# Designing a minibinder against a phosphoesterase

The surface that the binder covers on this phosphoesterase is built from helices and loops. It includes exposed aromatic side chains, acidic and polar groups, and a few positive charges. The binder is a 73-residue helical miniprotein.

Target sequence: MLIGIMSDSHDNLDNIEKAVNIFNQRKVDIVLHAGDLVSPFTANEFEKLKAKFIGVFGNNDGDKPFLIRRFKDIGELHDDPFTFEIDGKKVVLMHAPKFLDELLEDKRYDIVIYGHTHKVDVRKGTSLVINPGECGGWLYGKSTVAILDTKTLNPEIIDL

Starting binder: MKKLKKILKKVKKELDKVFEKYNPEYAGTEGALATAFVLYLYLNEGLTVEQAIKIAKKVFEQLLRHAIRDANQ

All structures and binding outcomes here come from computation, not from experiments. Each trial adds mutations to the current lead, the best design so far, and is compared with it. The first lead is the starting binder, which has no reliably predicted position on the target.

## Trial 1

What do E30K and Y40S in the binder's second helix, with L63R in its third, do to binding?

Predicted binding is essentially unchanged. The mutations add positive charge and remove an aromatic ring, but the binder still has no dependable placement, so there are no contacts to compare. The starting design remains the lead.

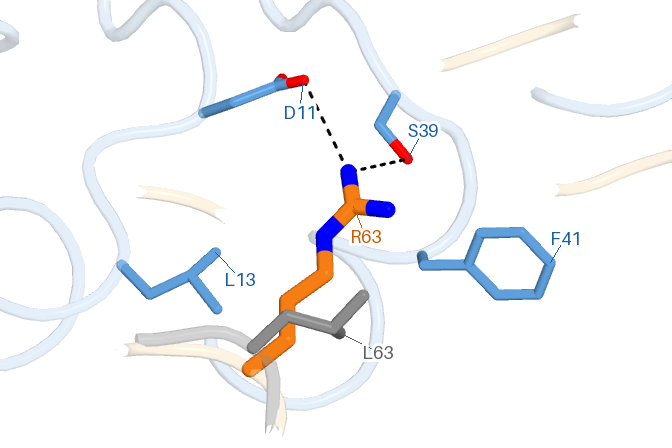
L63R near target D11, L13, S39 and F41, with the old side chain in gray, the new one in orange and target residues in blue. These views use one predicted model apiece and draw its polar contacts as dashes; the text follows the consensus of the predictions, so the two can differ.

## Trial 2

How does the binder respond to F37W and Y40H in the second helix, plus R69E in the third?

Predicted affinity is lower. One ring grows, another shrinks and a charge is reversed. Neither design docks convincingly, so contacts cannot explain the decline. The mutations are discarded.

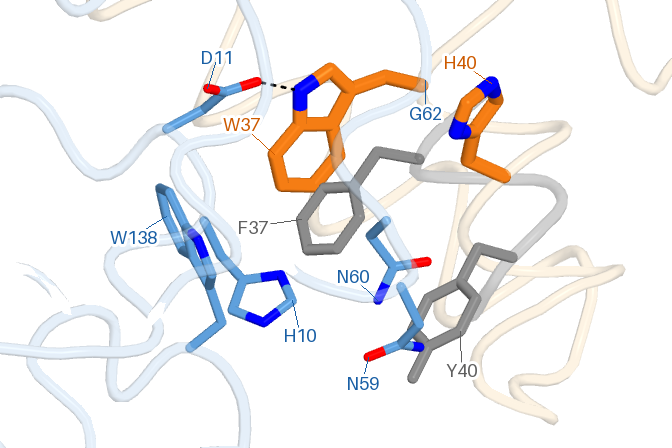
F37W and Y40H near target H10, D11, N60 and W138.

## Trial 3

What follows from K57L and L63I, both in the third helix?

Predicted binding becomes much stronger, and this variant is the new lead. The binder now takes up a defined position, yet L57 makes no lasting contact and I63 only grazes target L13 and F41. These contacts hardly explain so large a gain. The mutations may instead alter how the binder's own helices fit together.

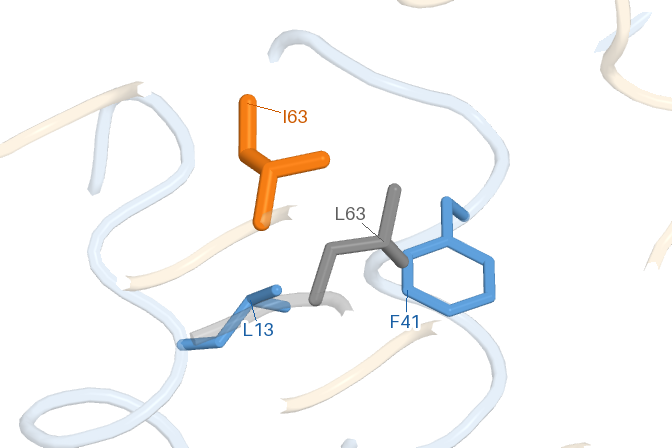
L63I beside target L13 and F41.

## Trial 4

What happens with Y26W, in the loop after the first helix, and Q62Y, in the third helix?

Predicted affinity falls sharply, and the lead is retained. Binder Y26 lies against target P40, F41, F66 and R70 and hydrogen-bonds to N44 and R70. Binder Q62 hydrogen-bonds to target N12 and the backbone of L13 and D14. The variant loses its defined position. Tryptophan lacks tyrosine's hydroxyl, and tyrosine lacks glutamine's slim amide, so either mutation could spoil the fit.

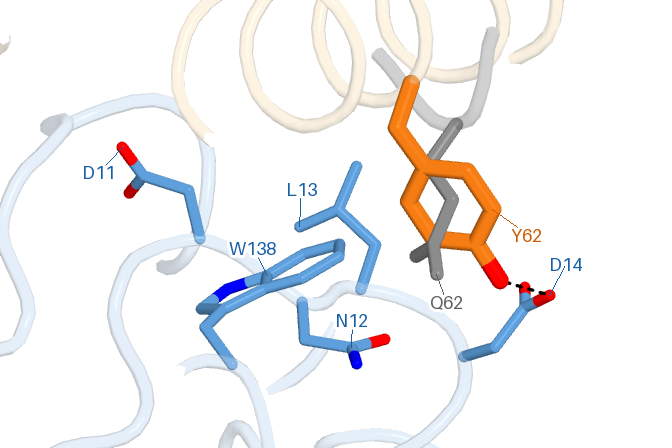
Q62Y among target D11, N12, L13, D14 and W138.

## Trial 5

How do F19M in the first helix and D70I in the third affect the design?

The pair gives much weaker predicted binding, with no reliable docking, and is dropped. In the lead, binder F19 rests against target F41, an aromatic pairing that flexible methionine may not match. Binder D70 hydrogen-bonds to target N44 but sits near the like charge of target E45. Isoleucine removes that repulsion, but cannot form the hydrogen bond.

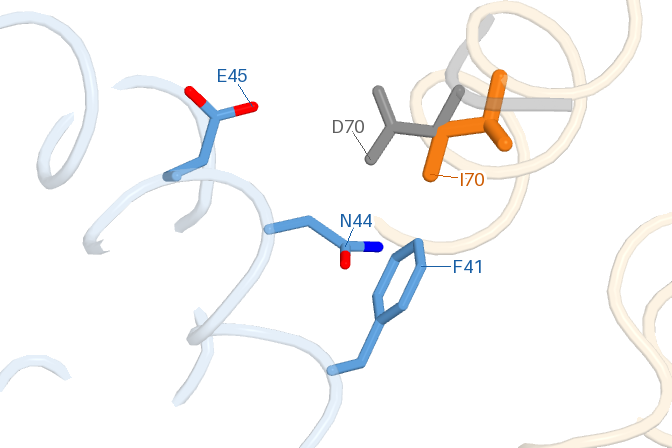
D70I near target F41, N44 and E45.

## Trial 6

What is the effect of A34Q in the second helix together with V59K in the third?

Predicted affinity rises, and both mutations enter the lead. Binder A34 has no lasting contact, whereas Q34 reaches target D11 and hydrogen-bonds to it. Binder K59 keeps valine's contact with target W138 and adds a hydrogen bond to the H10 backbone. Nearby, binder I55 meets W138 as Q62 leaves it. Longer side chains with hydrogen-bond donors seem to suit these loops, though the gain cannot be divided between them.

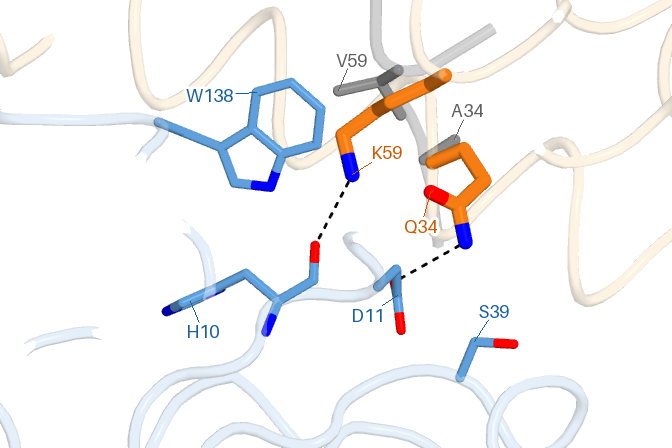
V59K and A34Q with target H10, D11, S39 and W138.

## Trial 7

Where do E30R in the second helix and E45D in the following loop take the design?

They make predicted binding far weaker, so the lead stands. Binder E30 hydrogen-bonds to target S39 and the F41 backbone, and binder E45 leans on target L139. The variant has no settled position. Arginine cannot accept hydrogen bonds as a carboxylate does, and the shorter aspartate may fall short of L139.

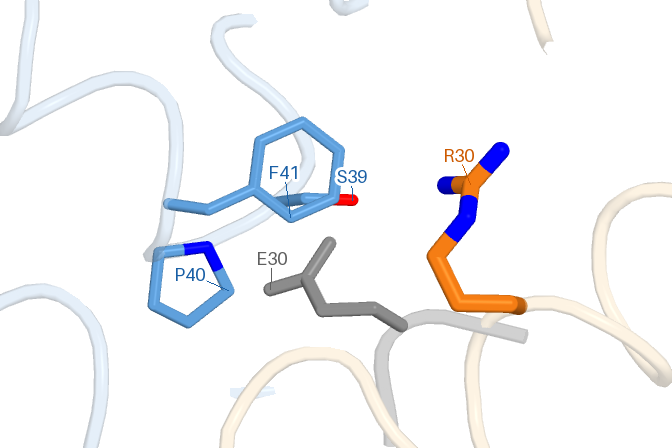
E30R beside target S39, P40 and F41.

## Trial 8

How does the binder fare with L41F in the second helix and I63T in the third?

Its predicted affinity is much lower, and neither mutation is kept. Binder L41 sits against target L139, while I63 just brushes target L13. With both changed, the docking becomes uncertain. A rigid ring may crowd the L139 contact, or polar threonine may disturb the binder's own packing.

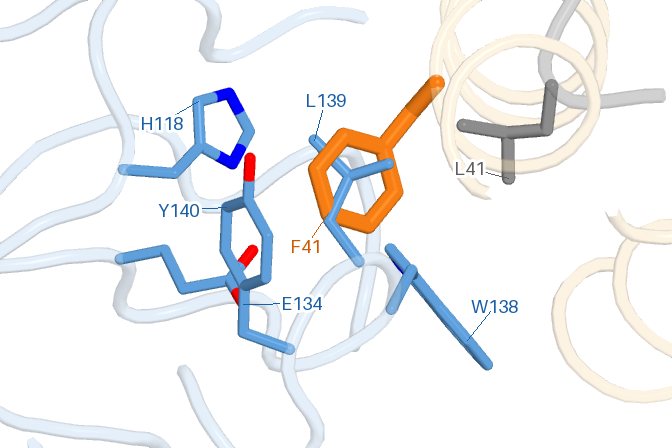
L41F, overlaid on the earlier design's pose, near target H118, W138, L139 and Y140.

## Trial 9

What comes of placing I55Y and H66F in the third helix?

A large drop in predicted affinity leaves the lead unchanged. Binder I55 touches target W138, and binder H66 contacts target L13 while hydrogen-bonding to D14 and E45. The variant cannot be placed reliably. Phenylalanine offers those acids no hydrogen bonds, and tyrosine may be too bulky beside W138, but the two effects are not separated.

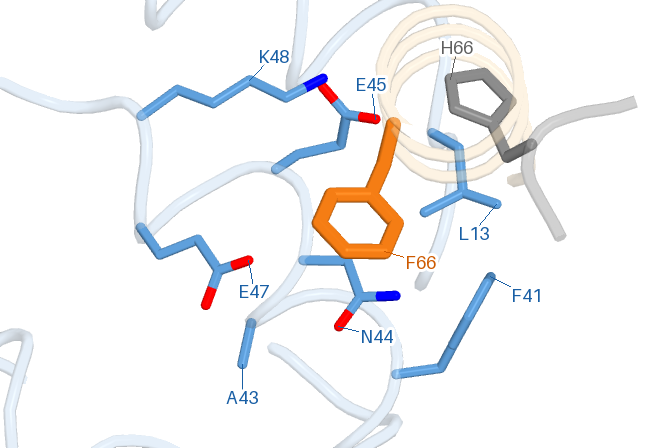
H66F, overlaid on the earlier design's pose, near target L13, F41, N44 and E45.

## Trial 10

What do the loop mutation Y26D and the third-helix mutation I55V do together?

Predicted binding is much weaker, and the pair is set aside. Binder D26 forms a salt bridge with target R70 and still touches F66, but loses tyrosine's contacts with P40 and F41. V55 still meets target W138. Elsewhere, binder K59 gains a salt bridge to target D11, and Q62 loses a hydrogen bond to D14. The likeliest reading is that new charge pairs cannot replace the ring's broad contact.

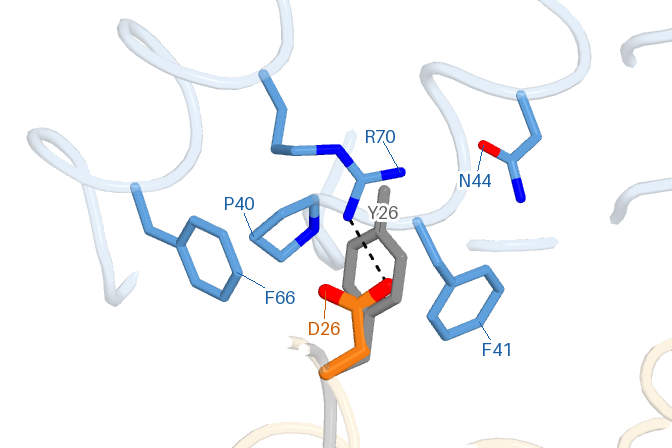
Y26D among target P40, F41, N44, F66 and R70.

## Trial 11

How does the design respond to N23Q in the first loop, L33S in the second helix and R65W in the third?

Predicted affinity goes down, so the lead holds. Binder Q23 fits more closely against target F41 than asparagine does. However, W65 gives up arginine's salt bridge with target D14 and finds no replacement. S33 trades leucine's faint contacts with target V38, S39 and P40 for faint ones with D11 and V38, and binder E30 loses its bond to the F41 backbone. These losses plausibly outweigh the gain.

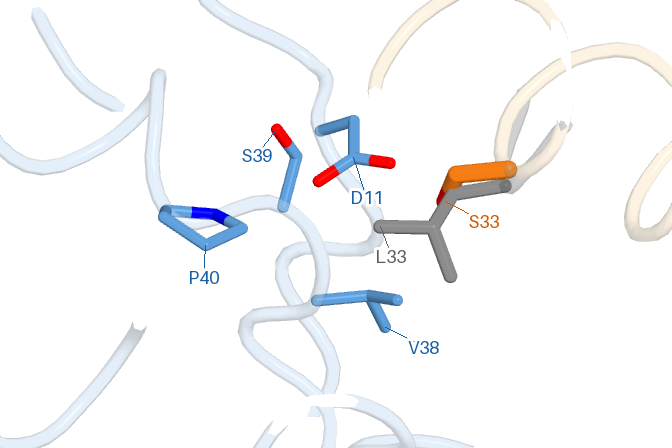
L33S near target D11, V38, S39 and P40.

## Trial 12

What results from F37Y in the second helix and H66R in the third?

Predicted binding is stronger, and both mutations carry forward. Binder Y37 keeps phenylalanine's contacts with target H10 and W138. R66 replaces histidine's hydrogen bonds with salt bridges to target D14, E17 and E45, and also reaches F41 and the L13 backbone. Binder L33 and Q62 gain contacts too. A long, positive side chain seems well matched to this acidic patch, although Y37 may share the credit.

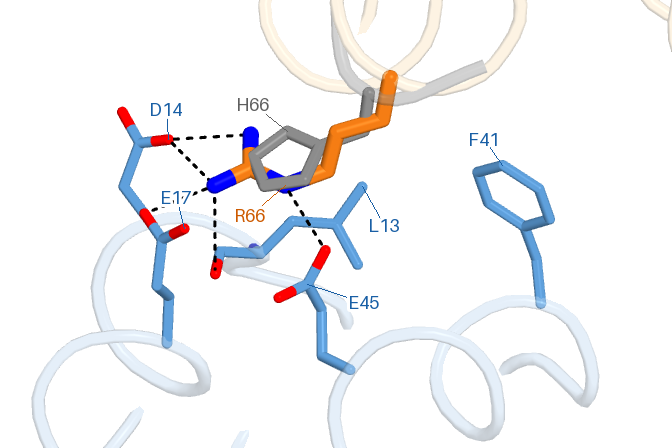
H66R among target L13, D14, E17, F41 and E45.

## Trial 13

What happens with N23F in the first loop, A36G in the second helix and R66H in the third?

Predicted affinity climbs, making this the current lead. Binder F23 settles against target F41, which asparagine only skims. Position 36 has no lasting target contact before or after. H66 gives up arginine's salt bridges but hydrogen-bonds to target D14 and E45, and binder E25 loses a salt bridge to target R70. The new aromatic contact may more than compensate, so the result does not show that histidine is preferable to arginine.

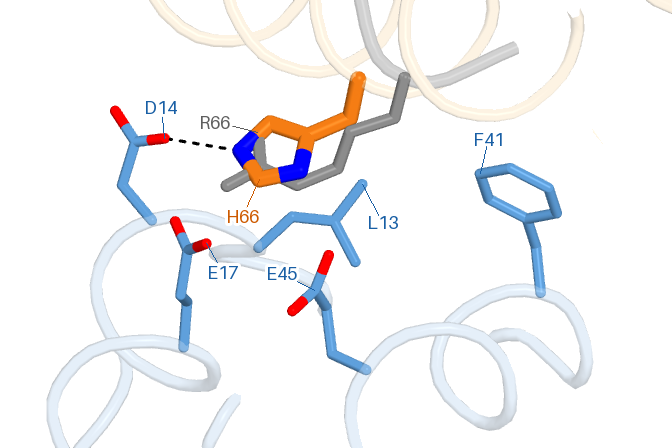
R66H among target L13, D14, E17, F41 and E45.

## Trial 14

How do N44D in the binder's second helix and D70N in its third change things?

The variant has weaker predicted binding and is not kept. Binder N70 removes the repulsion between aspartate and target E45, but makes only glancing contact with target N44 and K48. Binder position 44 stays out of steady contact. These contacts do not explain the loss.

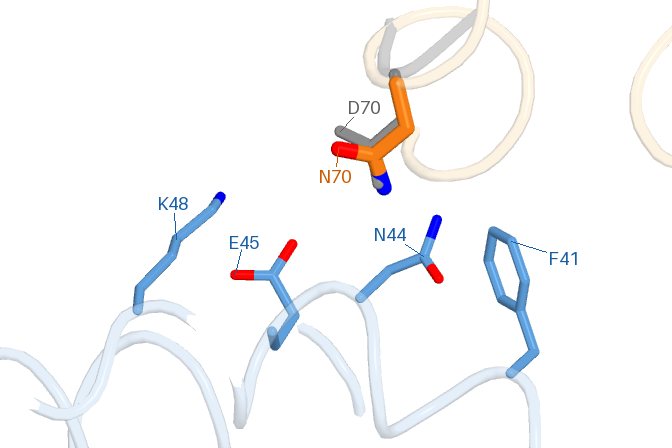
D70N near target F41, N44, E45 and K48.

## Trial 15

What does D70N do when paired with K17E in the first helix?

Predicted affinity is far lower, and the lead stays. Binder N70 again only grazes target N44, and position 17 has no steady target contact. The steeper fall than in trial 14 suggests that the accompanying mutation matters, perhaps through overall charge or helix stability. D70N is never tested alone.

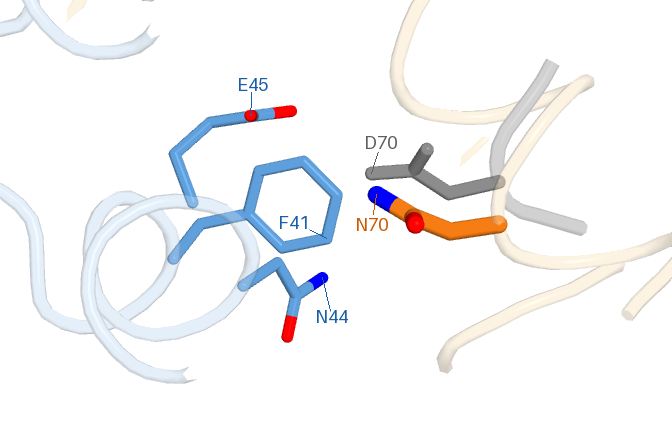
D70N near target F41, N44 and E45.

## Trial 16

What is the effect of Q34A and Y37F, which restore starting residues in the second helix?

Predicted binding weakens, so both are rejected. Binder A34 loses glutamine's contact and hydrogen bond with target D11, while F37 still lies against target H10 and W138. The missing bond is the more visible explanation, though tyrosine's hydroxyl could also matter.

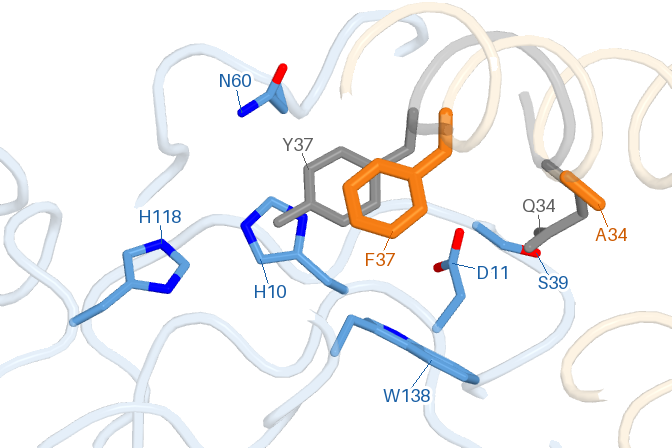
Y37F and Q34A with target H10, D11, S39 and W138.

## The resulting design

The best design overall comes from trial 13 and carries N23F, A34Q, A36G, F37Y, K57L, V59K and L63I. Its predicted binding is far stronger than that of the starting binder, and its interface is modelled with confidence.

Final binder: MKKLKKILKKVKKELDKVFEKYFPEYAGTEGALQTGYVLYLYLNEGLTVEQAIKIALKKFEQILRHAIRDANQ

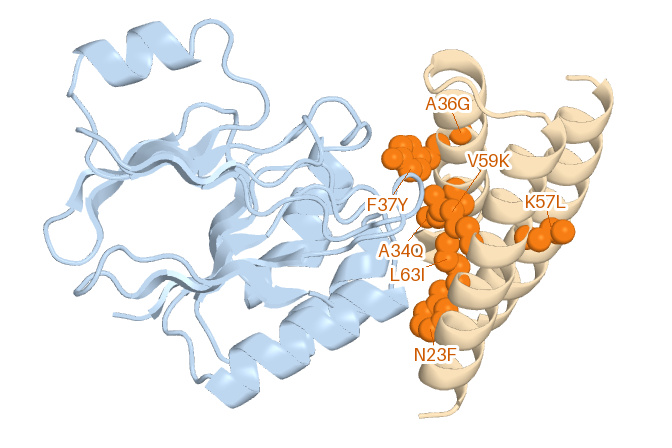
The final complex, with the target in pale blue, the binder in pale orange and side chains that differ from the start as orange spheres.

## What this target wants from a binder

The predictions favor covering the target's exposed nonpolar side chains. Aromatic rings at binder positions 19, 23 and 26 gather around target F41, with Y26 also spanning P40, F66 and R70. Target W138 is met by the ring of Y37 and the aliphatic parts of I55, K58 and K59, while binder L41, E45 and L47 cover target L139.

At polar sites, the predictions favor matched partners: binder E30 for target S39, Q34 for D11, and Q62 for N12 and the neighboring backbone. The acidic patch of target D14, E17 and E45 suits hydrogen-bond donors and positive charges, with arginine at binder positions 65 and 69 and histidine or arginine at 66. L57 and I63 are worth keeping together despite their scant target contact.

The predictions disfavor trading the Y26 ring for a charge, reversing the charge at 30, putting nonpolar rings against the acidic patch, and adding bulk at 26, 41, 55 or 62. Replacing binder D70 brings no predicted gain in any combination tried, despite its nearby like charge. Because every trial changes several residues, these preferences for individual positions remain inferences.